User: The target is acyl carrier protein 2 from Gammaproteobacteria.

Target sequence: MDDIETRVRKLVAARFGVEECDIRLDSDFRNDFGAESLEVVELVMALEAEFGVEIADDDAERIETVRQAIDYLEEAVPT

Starting antibody Fv, numbered sequentially along each chain: VH: QVQLQQSGAELVKPGASVKLSCKASGYGSFTYNMYWVKQRPGQGLEWIGEIDPKNGKTNFNEKFKSKATLTVDKSSSTAYMQLSSLTSEDSAVYYCTRGRIMGYWGQGTLVTVSA VL: DIQMTQSPASLSVSVGETVTITCRASENIGRYLAWYQQKQGKSPQLLVYAVHLLADGVPSRFSGSGSGTQYSLKINSLQSEDFGSYYCQHFSYGSTTFGGGTKLEIK

Computed backbone of the complex, before any changes:
């Protein structure tokens, strides 16, 4: 099973139509991929489904970059 | 900016078929599922189905499964809906919209089925 | 399939009043709920998503709330441009359904 970073990169690549290798950890969903606010919310919901977690609204608001998504999931998902 | 441009109004006879188009433009516009929605005059919104433009996979409201056929042309970023065996119950405005959270809507295509 | 029961079907109100529209889902849909506004002769427009998040450009007099199976859209201090039809939508787990709609008319 791929690690959290690899799985997040796959989801981001699929949703924004980019190659996994073109995604940086500091990539910002709005500024670098042109996401609108609703598209970021759709991504967060896809992450919840992929990892079997619930992401509270306050935490979801803080997820603006690929790194932030990975960091959140590394804390939230049991090892 | 995501924009969805739909094909023009259709006047058709009962029993015929019609193929409606929805052309997407803008960043990321053809990577999300395309949804189709029906609205009869003075009535509410009904989900018809959706298509994944990446692989052509569809999912339908059971009510429309035998009525509608969804396809995509990736090279032109265009989604299509064919409605078959038309009756007066199919007279409606048909919208395309992009994403599960439907933030981007086409202008609608009026289909009128008249003998 | 998840059924969405929206009420009221129509409402006649005056500018400046506060309006609440409700939507009940036949099963728990969590935060997979959106609200749409449709003005006469226009395409629907996203108003609220994920229960309470306002779409860009939507005035703060609109607010959404709810959880589980019960959801509401509230319009404080109704303006003349707010008249039209409103629809709830669930979008959970492989399907989507709209509520029956609420027509908001000027008294």
């Amino acid at each position: 099973m791929d690690d959290i970073e690899t799985r997040v990169r796959k989801l981001v690549a699929a949703r924004f139509g980019v190659e996994e290798c073109d995604i940086r950890l500091d990539s910002d969903f709005r500024n670098d991929f042109g996401a609108e606010s609703l598209e970021v919310v759709e991504l967060v919901m896809a992450l919840e489904a992929e990892f079997g977690v619930e992401i509270a609204d306050d935490d979801a608001e803080r997820i603006e970059t690929v790194r932030q998504a990975i960091d959140y999931l590394e804390e939230a998902v049991p090892t | 900016q995501v924009q969805l441009q739909q094909s023009g109004a259709e006047l058709v006879k009962p029993g015929a078929s019609v193929k409606l188009s929805c052309k997407a433009s803008g960043y990321g516009s053809f990577t999300y599922n395309m949804y189709w929605v029906k609205q009869r005059p003075g009535q509410g919104l009904e989900w018809i189905g959706e298509i994944d433009p990446k692989n052509g996979k569809t999912n339908f409201n059971e009510k429309f499964k035998s009525k509608a056929t969804l396809t995509v042309d990736k090279s032109s970023s265009t989604a299509y809906m064919q409605l078959s065996s038309l009756t007066s119950e199919d007279s409606a405005v048909y919208y395309c919209t992009r994403g599960r959270i439907m933030g981007y809507w086409g202008q609608g295509t009026l289909v009128t089925v008249s003998a | 399939d998840i059924q969405m029961t929206q009420s009221p079907a129509s409402l006649s109100v005056s500018v400046g009043e506060t309006v609440t529209i409700t939507c009940r889902a036949s099963e728990n849909i969590g935060r997979y709920l959106a609200w749409y506004q449709q003005k006469q002769g226009k395409s629907p427009q996203l108003l609220v998503y994920a229960v309470h998040l306002l779409a860009d450009g939507v005035p703060s007099r609109f607010s959404g709330s709810g959880s589980g199976t019960q959801y509401s859209l509230k319009i404080n201090s109704l303006q003349s441009e707010d008249f039209g039809s409103y629809y709830c939508q669930h979008f959970s787990y492989g399907s989507t359904t709209f509520g029956g709609g609420t027509k908001l008319e000027i008294k």

Reply: All structures and binding outcomes here are computed rather than measured, so they may be mistaken.

User: What do heavy T31N and heavy G99L do in the first trial?

Reply: The variant ranks far lower than the start and has no reliable pose. T31, in CDR-H1, hydrogen-bonds to the backbone of target R15, while G99, in CDR-H3, only grazes target E42. Asparagine may miss that bond, or leucine may crowd the loop.

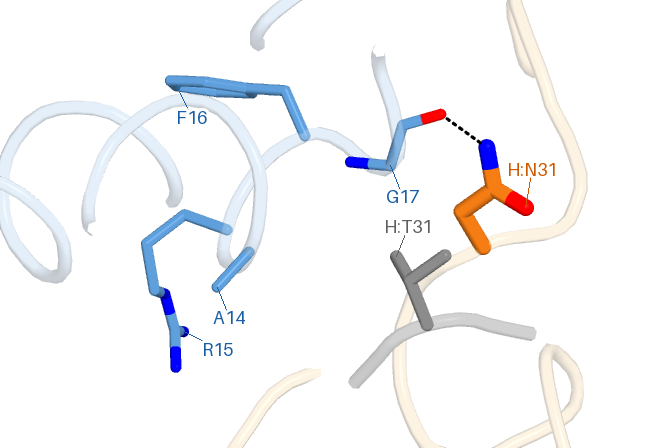
Heavy T31N near target R15 and F16, with the old side chain gray, the new one orange and target residues blue. Here and below, any dashes link polar atoms that lie close in one sampled model; the text goes by what most predictions agree on, which may be fewer bonds.

User: What about light R31Y with light H52S?

Reply: These rank far lower too, leaving the placement uncertain. R31, in CDR-L1, forms salt bridges with target E48 and D57 and bonds to the I55 backbone. H52, in CDR-L2, also hydrogen-bonds to D57. Tyrosine lacks the charge and serine has less reach, so either could loosen the hold on this acidic patch.

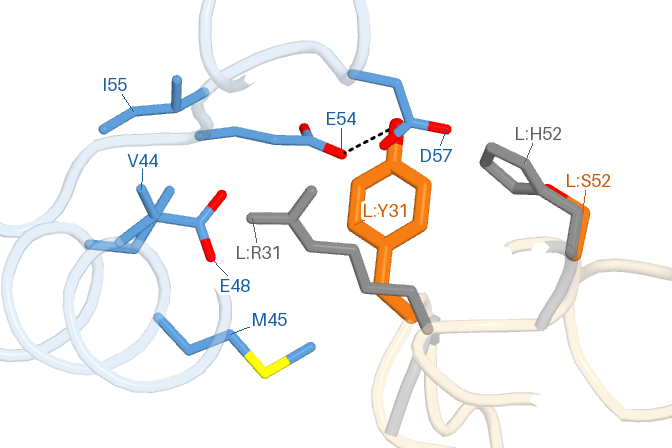
Light R31Y and H52S beside target E48, I55 and D57.

User: And heavy Y104R with light Y49S?

Reply: The pair ranks far lower, with no dependable pose. Heavy Y104 in CDR-H3 and light Y49 in the framework both rest against target L38, and Y49 also covers V41. Removing both rings probably strips cover from these hydrophobic helix residues.

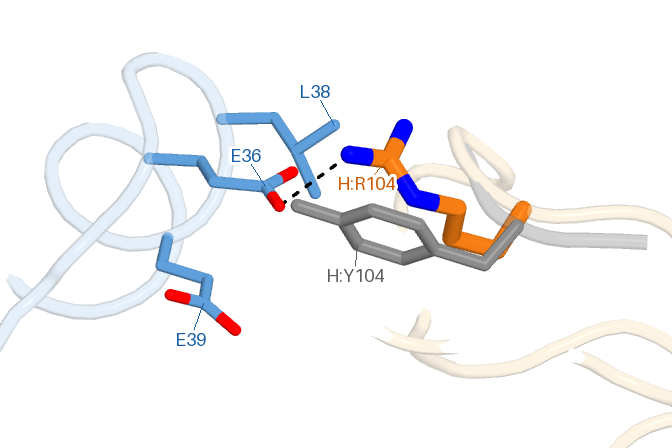
Heavy Y104R near target E36, L38 and E39.

User: How does heavy R100A fare?

Reply: It ranks higher and becomes the working design. The CDR-H3 arginine only brushes target E42 and M45, whereas alanine packs against E42 and hydrogen-bonds to it through the backbone. Heavy I101 gains packing on target V41, though heavy Y27 loses its contacts with target F33 and G34. Even beside an acid, a small residue seems more useful here than a positive charge, perhaps because it lets the loop settle closer.

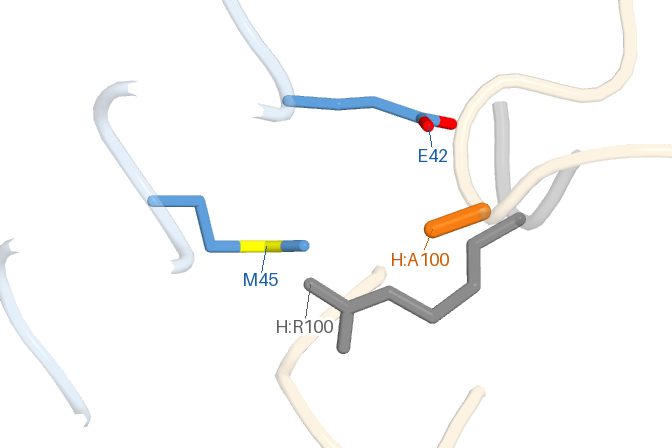
Heavy R100A beside target E42 and M45.

User: What happens with light Y49R?

Reply: It ranks far lower than the working design, and no convincing pose emerges. The tyrosine lies across target S37, L38 and V41. This largely nonpolar surface probably suits a broad ring better than a flexible, charged chain.

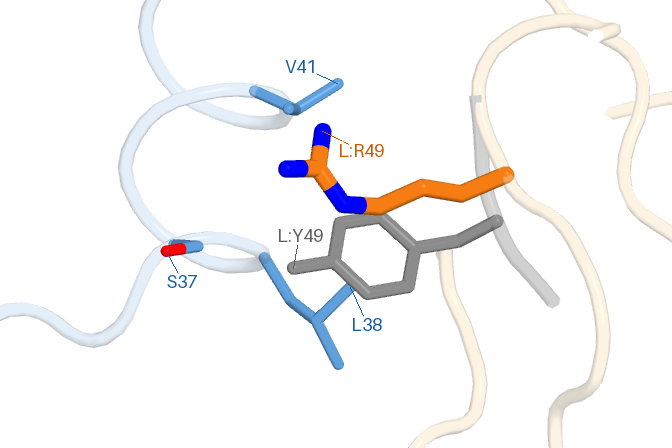
Light Y49R near target S37, L38 and V41.

User: And heavy I101D?

Reply: That ranks far lower, without a trustworthy pose. In CDR-H3, I101 packs against target L38, V41 and E42, and its backbone bonds to E42. Aspartate would trade hydrophobic bulk for a negative charge beside a glutamate, a likely double penalty.

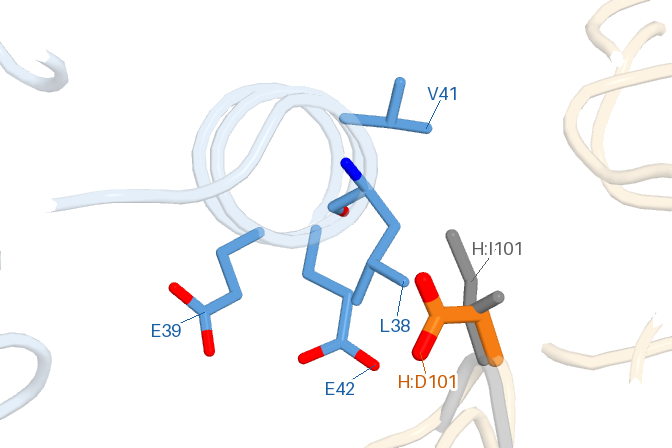
Heavy I101D, laid onto the earlier design's pose, near target L38, V41 and E42.

User: What comes of heavy Y32I with light Y49N?

Reply: Together they rank lower. Heavy position 32, in CDR-H1, gives up packing on target E39 and E42 and meets R15 instead. Light N49 keeps target L38 but loses S37 and V41. Although light R31 gains a salt bridge to target E48, the smaller side chains appear to cover too little of the helix.

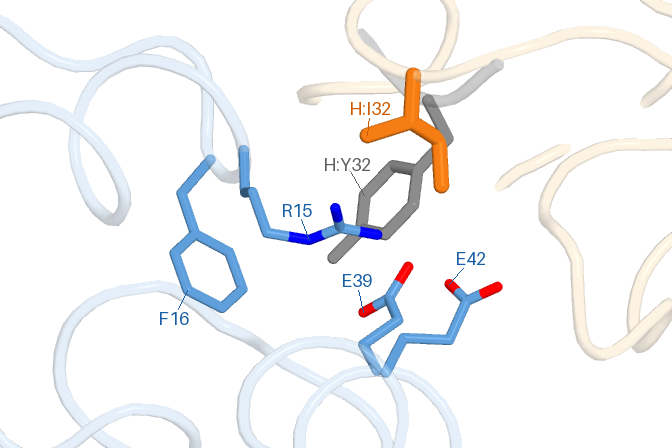
Heavy Y32I among target R15, F16, E39 and E42.

User: Next, heavy T31Y and light Y32D?

Reply: The result ranks far lower and cannot be placed reliably. Heavy T31 bonds to the target R15 backbone, which a bulky tyrosine may not manage. Light Y32, in CDR-L1, packs on target M45 and E48 and hydrogen-bonds to E48, which aspartate could repel. Either mutation may be responsible.

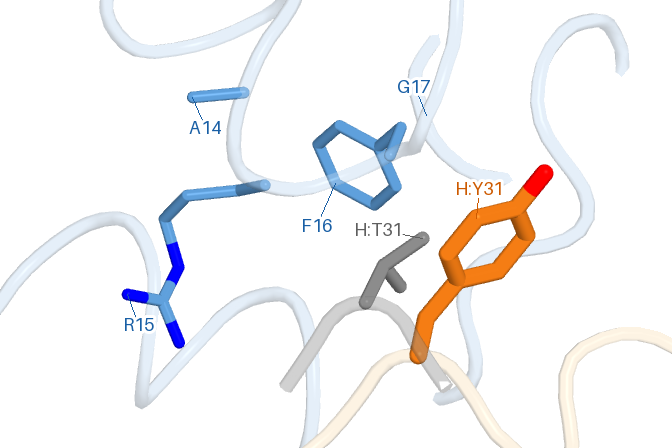
Heavy T31Y near target A14, R15, F16 and G17.

User: How about heavy R98H with heavy G99N?

Reply: This CDR-H3 pair ranks lower. R98's salt bridge to target E39 disappears, and histidine makes no lasting contact. N99 packs against target E42 and hydrogen-bonds to it, where glycine hardly reaches, but heavy T31 loses its bond to the target R15 backbone. The new contacts apparently fail to offset the losses.

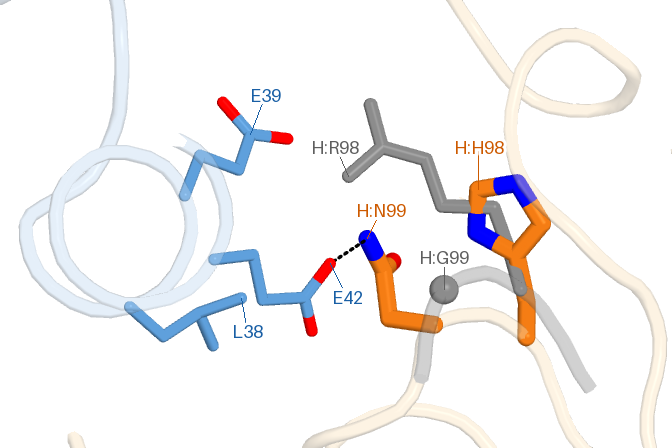
Heavy R98H and G99N near target L38, E39 and E42.

User: What do heavy Y32W and light F91Y give?

Reply: A design that ranks higher, so both mutations are carried forward. Tryptophan keeps the packing on target E39 and E42, extends it to R15 and F16, and hydrogen-bonds to the R15 backbone. Light position 91, in CDR-L3, packs on target M45 with either ring. Nearby, light Y93 gains a bond to target R15 and packing on M45 and A46, while some contacts with target E36, L38 and E48 drop away. The broader indole is a plausible cause, but this trial does not isolate it.

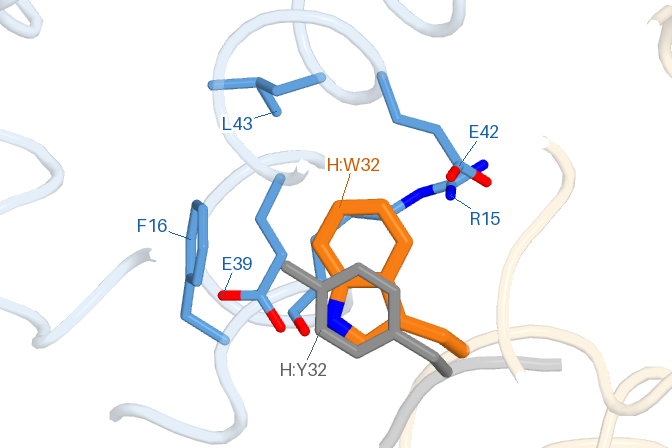
Heavy Y32W among target R15, F16, E39, E42 and L43.

User: What does heavy I101T do?

Reply: It ranks lower. Isoleucine's packing on target V41 and E42 and its backbone bond to E42 give way to faint contact with L38 and E42. Threonine is also branched, but smaller and more polar. Taken with the aspartate result, this suggests the position needs hydrophobic bulk.

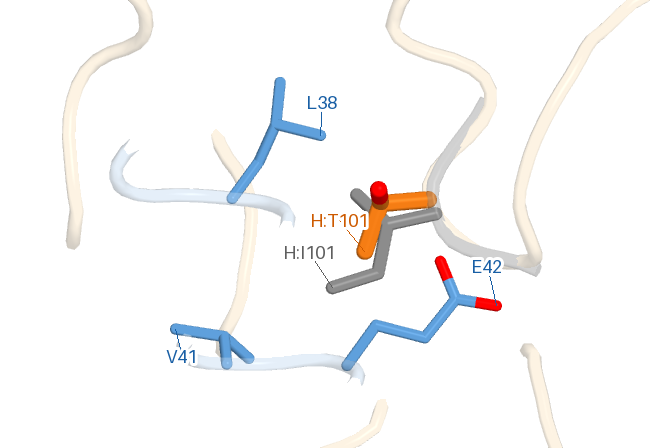
Heavy I101T near target L38, V41 and E42.

User: And heavy R98N with light Y91V?

Reply: The combination ranks higher and is the new working design. N98 has no steady target contact, so the salt bridge to target E39 is gone, while V91 still packs on target M45. Elsewhere, heavy D52 in CDR-H2 gains a salt bridge to target R15, heavy T31 adds a backbone bond to R15, and heavy W32 reaches target L43. Light Y93 loses its R15 bond.

The smaller residues may let the antibody reseat around R15, though neither earns the credit alone. The E39 bridge is evidently dispensable here, so its loss may not explain the earlier R98H and G99N result.

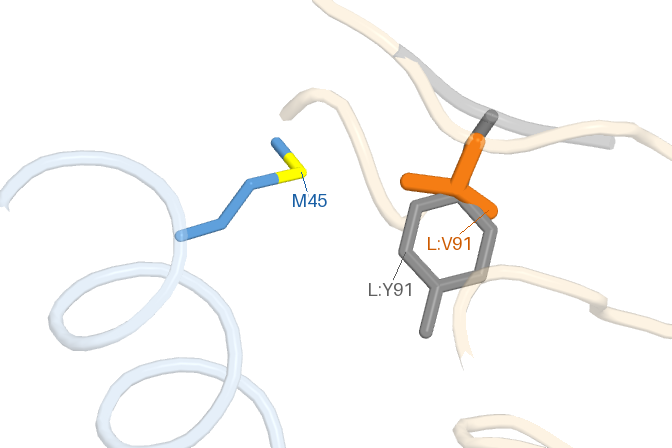
Light Y91V beside target M45.

User: What about heavy W32G with light R31F?

Reply: They rank far lower, and the pose becomes uncertain. Glycine removes the ring that spans target R15, F16, E39, E42 and L43. Phenylalanine cannot reproduce arginine's salt bridges to target E48 and D57 or its bond to the I55 backbone. Either loss could be enough.

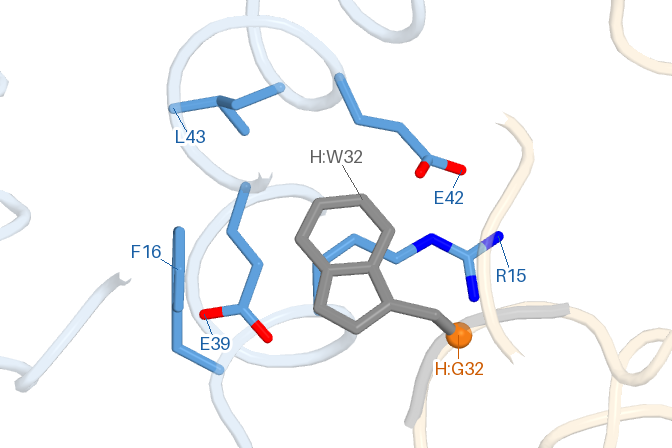
Heavy W32G, laid onto the earlier design's pose, among target R15, F16, E39, E42 and L43.

User: How do heavy A100S and light Y93R fare?

Reply: Far lower is where they rank. Serine keeps the backbone bond to target E42 and adds one from its hydroxyl. In CDR-L3, however, Y93's bond to E42 and packing on target M45 and A46 are replaced by a positive charge near target R15. Heavy T31 also loses some R15 contact. Repulsion and lost packing seem likelier causes than the serine, though the two mutations are not separated.

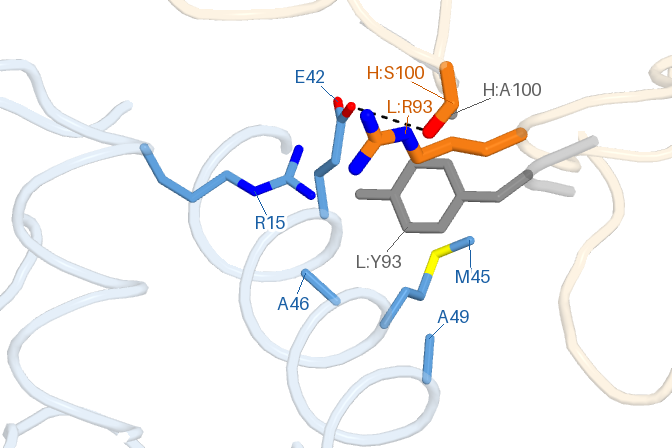
Light Y93R and heavy A100S near target R15, E42, M45 and A46.

User: What happens with heavy W32D?

Reply: The design ranks lower. Aspartate forms a salt bridge with target R15, but sits near the like-charged E42 and gives up tryptophan's broad packing. Heavy T31 loses its R15 contacts as well. A charge pair seems a poor substitute for a ring that reaches across neighboring helices.

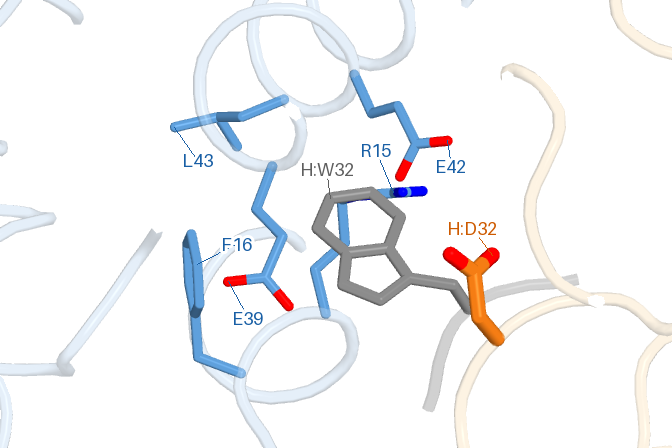
Heavy W32D among target R15, F16, E39, E42 and L43.

User: And light D56Y with light Y93M?

Reply: This variant ranks far lower. D56, in CDR-L2, lies near target E36, and tyrosine removes that like-charge pairing without making a lasting contact. M93 keeps the packing on target M45 and A46 but cannot supply the hydroxyl bond to E42. Heavy T31 loses some contact with target R15, and heavy W32 loses target L43. These losses may contribute, but do not clearly explain so large a drop.

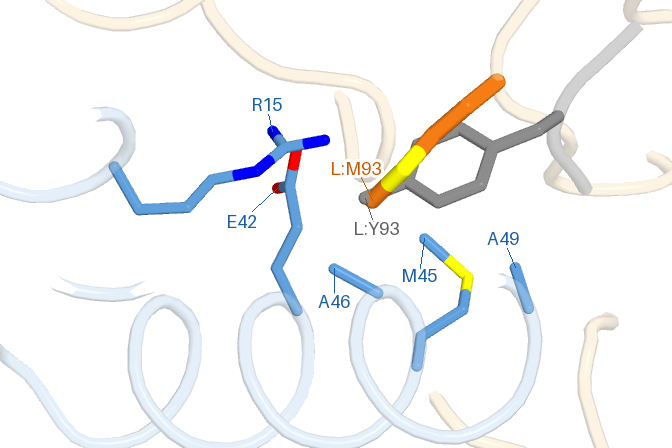
Light Y93M near target E42, M45 and A46.

User: What do heavy Y27Q and light Y93K do?

Reply: They rank far lower. In CDR-H1, Y27 bonds to the backbone of target F33, while glutamine only skims F33 and G34. K93 loses the tyrosine's contacts with target E42, M45 and A46 and brings a positive charge near R15, whose salt bridge to heavy D52 disappears. The resemblance to Y93R suggests that cations are unwelcome here, though Y27Q may share the blame.

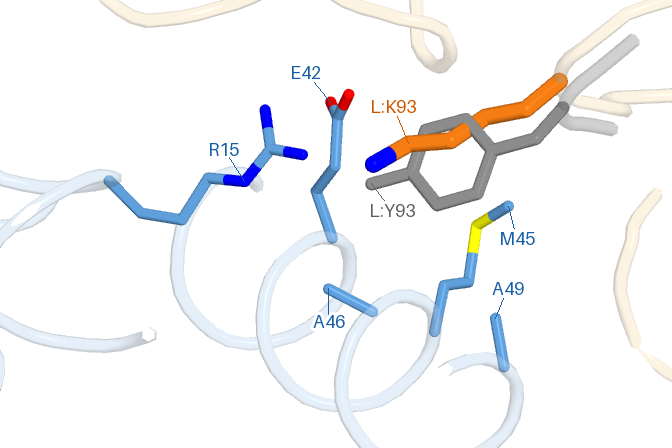
Light Y93K near target R15, E42, M45 and A46.

User: Which design is best overall?

Reply: The one carrying heavy Y32W, R98N and R100A with light F91V, reached by way of Y91. It ranks far higher than the start, and its predicted interface is confident.

Final sequences: VH: QVQLQQSGAELVKPGASVKLSCKASGYGSFTWNMYWVKQRPGQGLEWIGEIDPKNGKTNFNEKFKSKATLTVDKSSSTAYMQLSSLTSEDSAVYYCTNGAIMGYWGQGTLVTVSA VL: DIQMTQSPASLSVSVGETVTITCRASENIGRYLAWYQQKQGKSPQLLVYAVHLLADGVPSRFSGSGSGTQYSLKINSLQSEDFGSYYCQHVSYGSTTFGGGTKLEIK

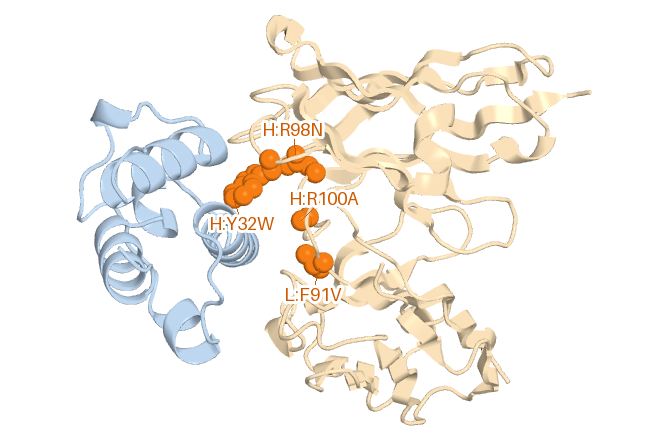
The whole final complex, with the target pale blue, the binder pale orange and side chains that differ from the start as orange spheres.

User: What does this target want from a binder?

Reply: The predictions favor close nonpolar cover of the target helix running through L38, V41, E42 and M45. Light Y49 supplies a ring over L38 and V41, and heavy I101 adds hydrophobic bulk. A small residue at heavy 100 lets the CDR-H3 backbone bond to target E42. Light Y32 and Y93 combine packing on target M45 with hydrogen bonds to E48 and E42 respectively, while valine suffices at light 91.

Around target R15, the favored arrangement is a large aromatic at heavy 32, hydrogen bonding from heavy T31 and an acid at heavy 52. Across the site, light R31 provides a positive partner for target E48 and D57. Support for heavy T31 and light R31, Y32 and Y93 is less direct, since they change only in paired mutations.

The predictions argue against polar or acidic residues at heavy 101, arginine at light 49, smaller residues at heavy 32 and, probably, positive charge at light 93. Although the target is acidic, extra positive charge is no general remedy: the best design sheds the arginines at heavy 98 and 100 and keeps the one at light 31, where the partners line up.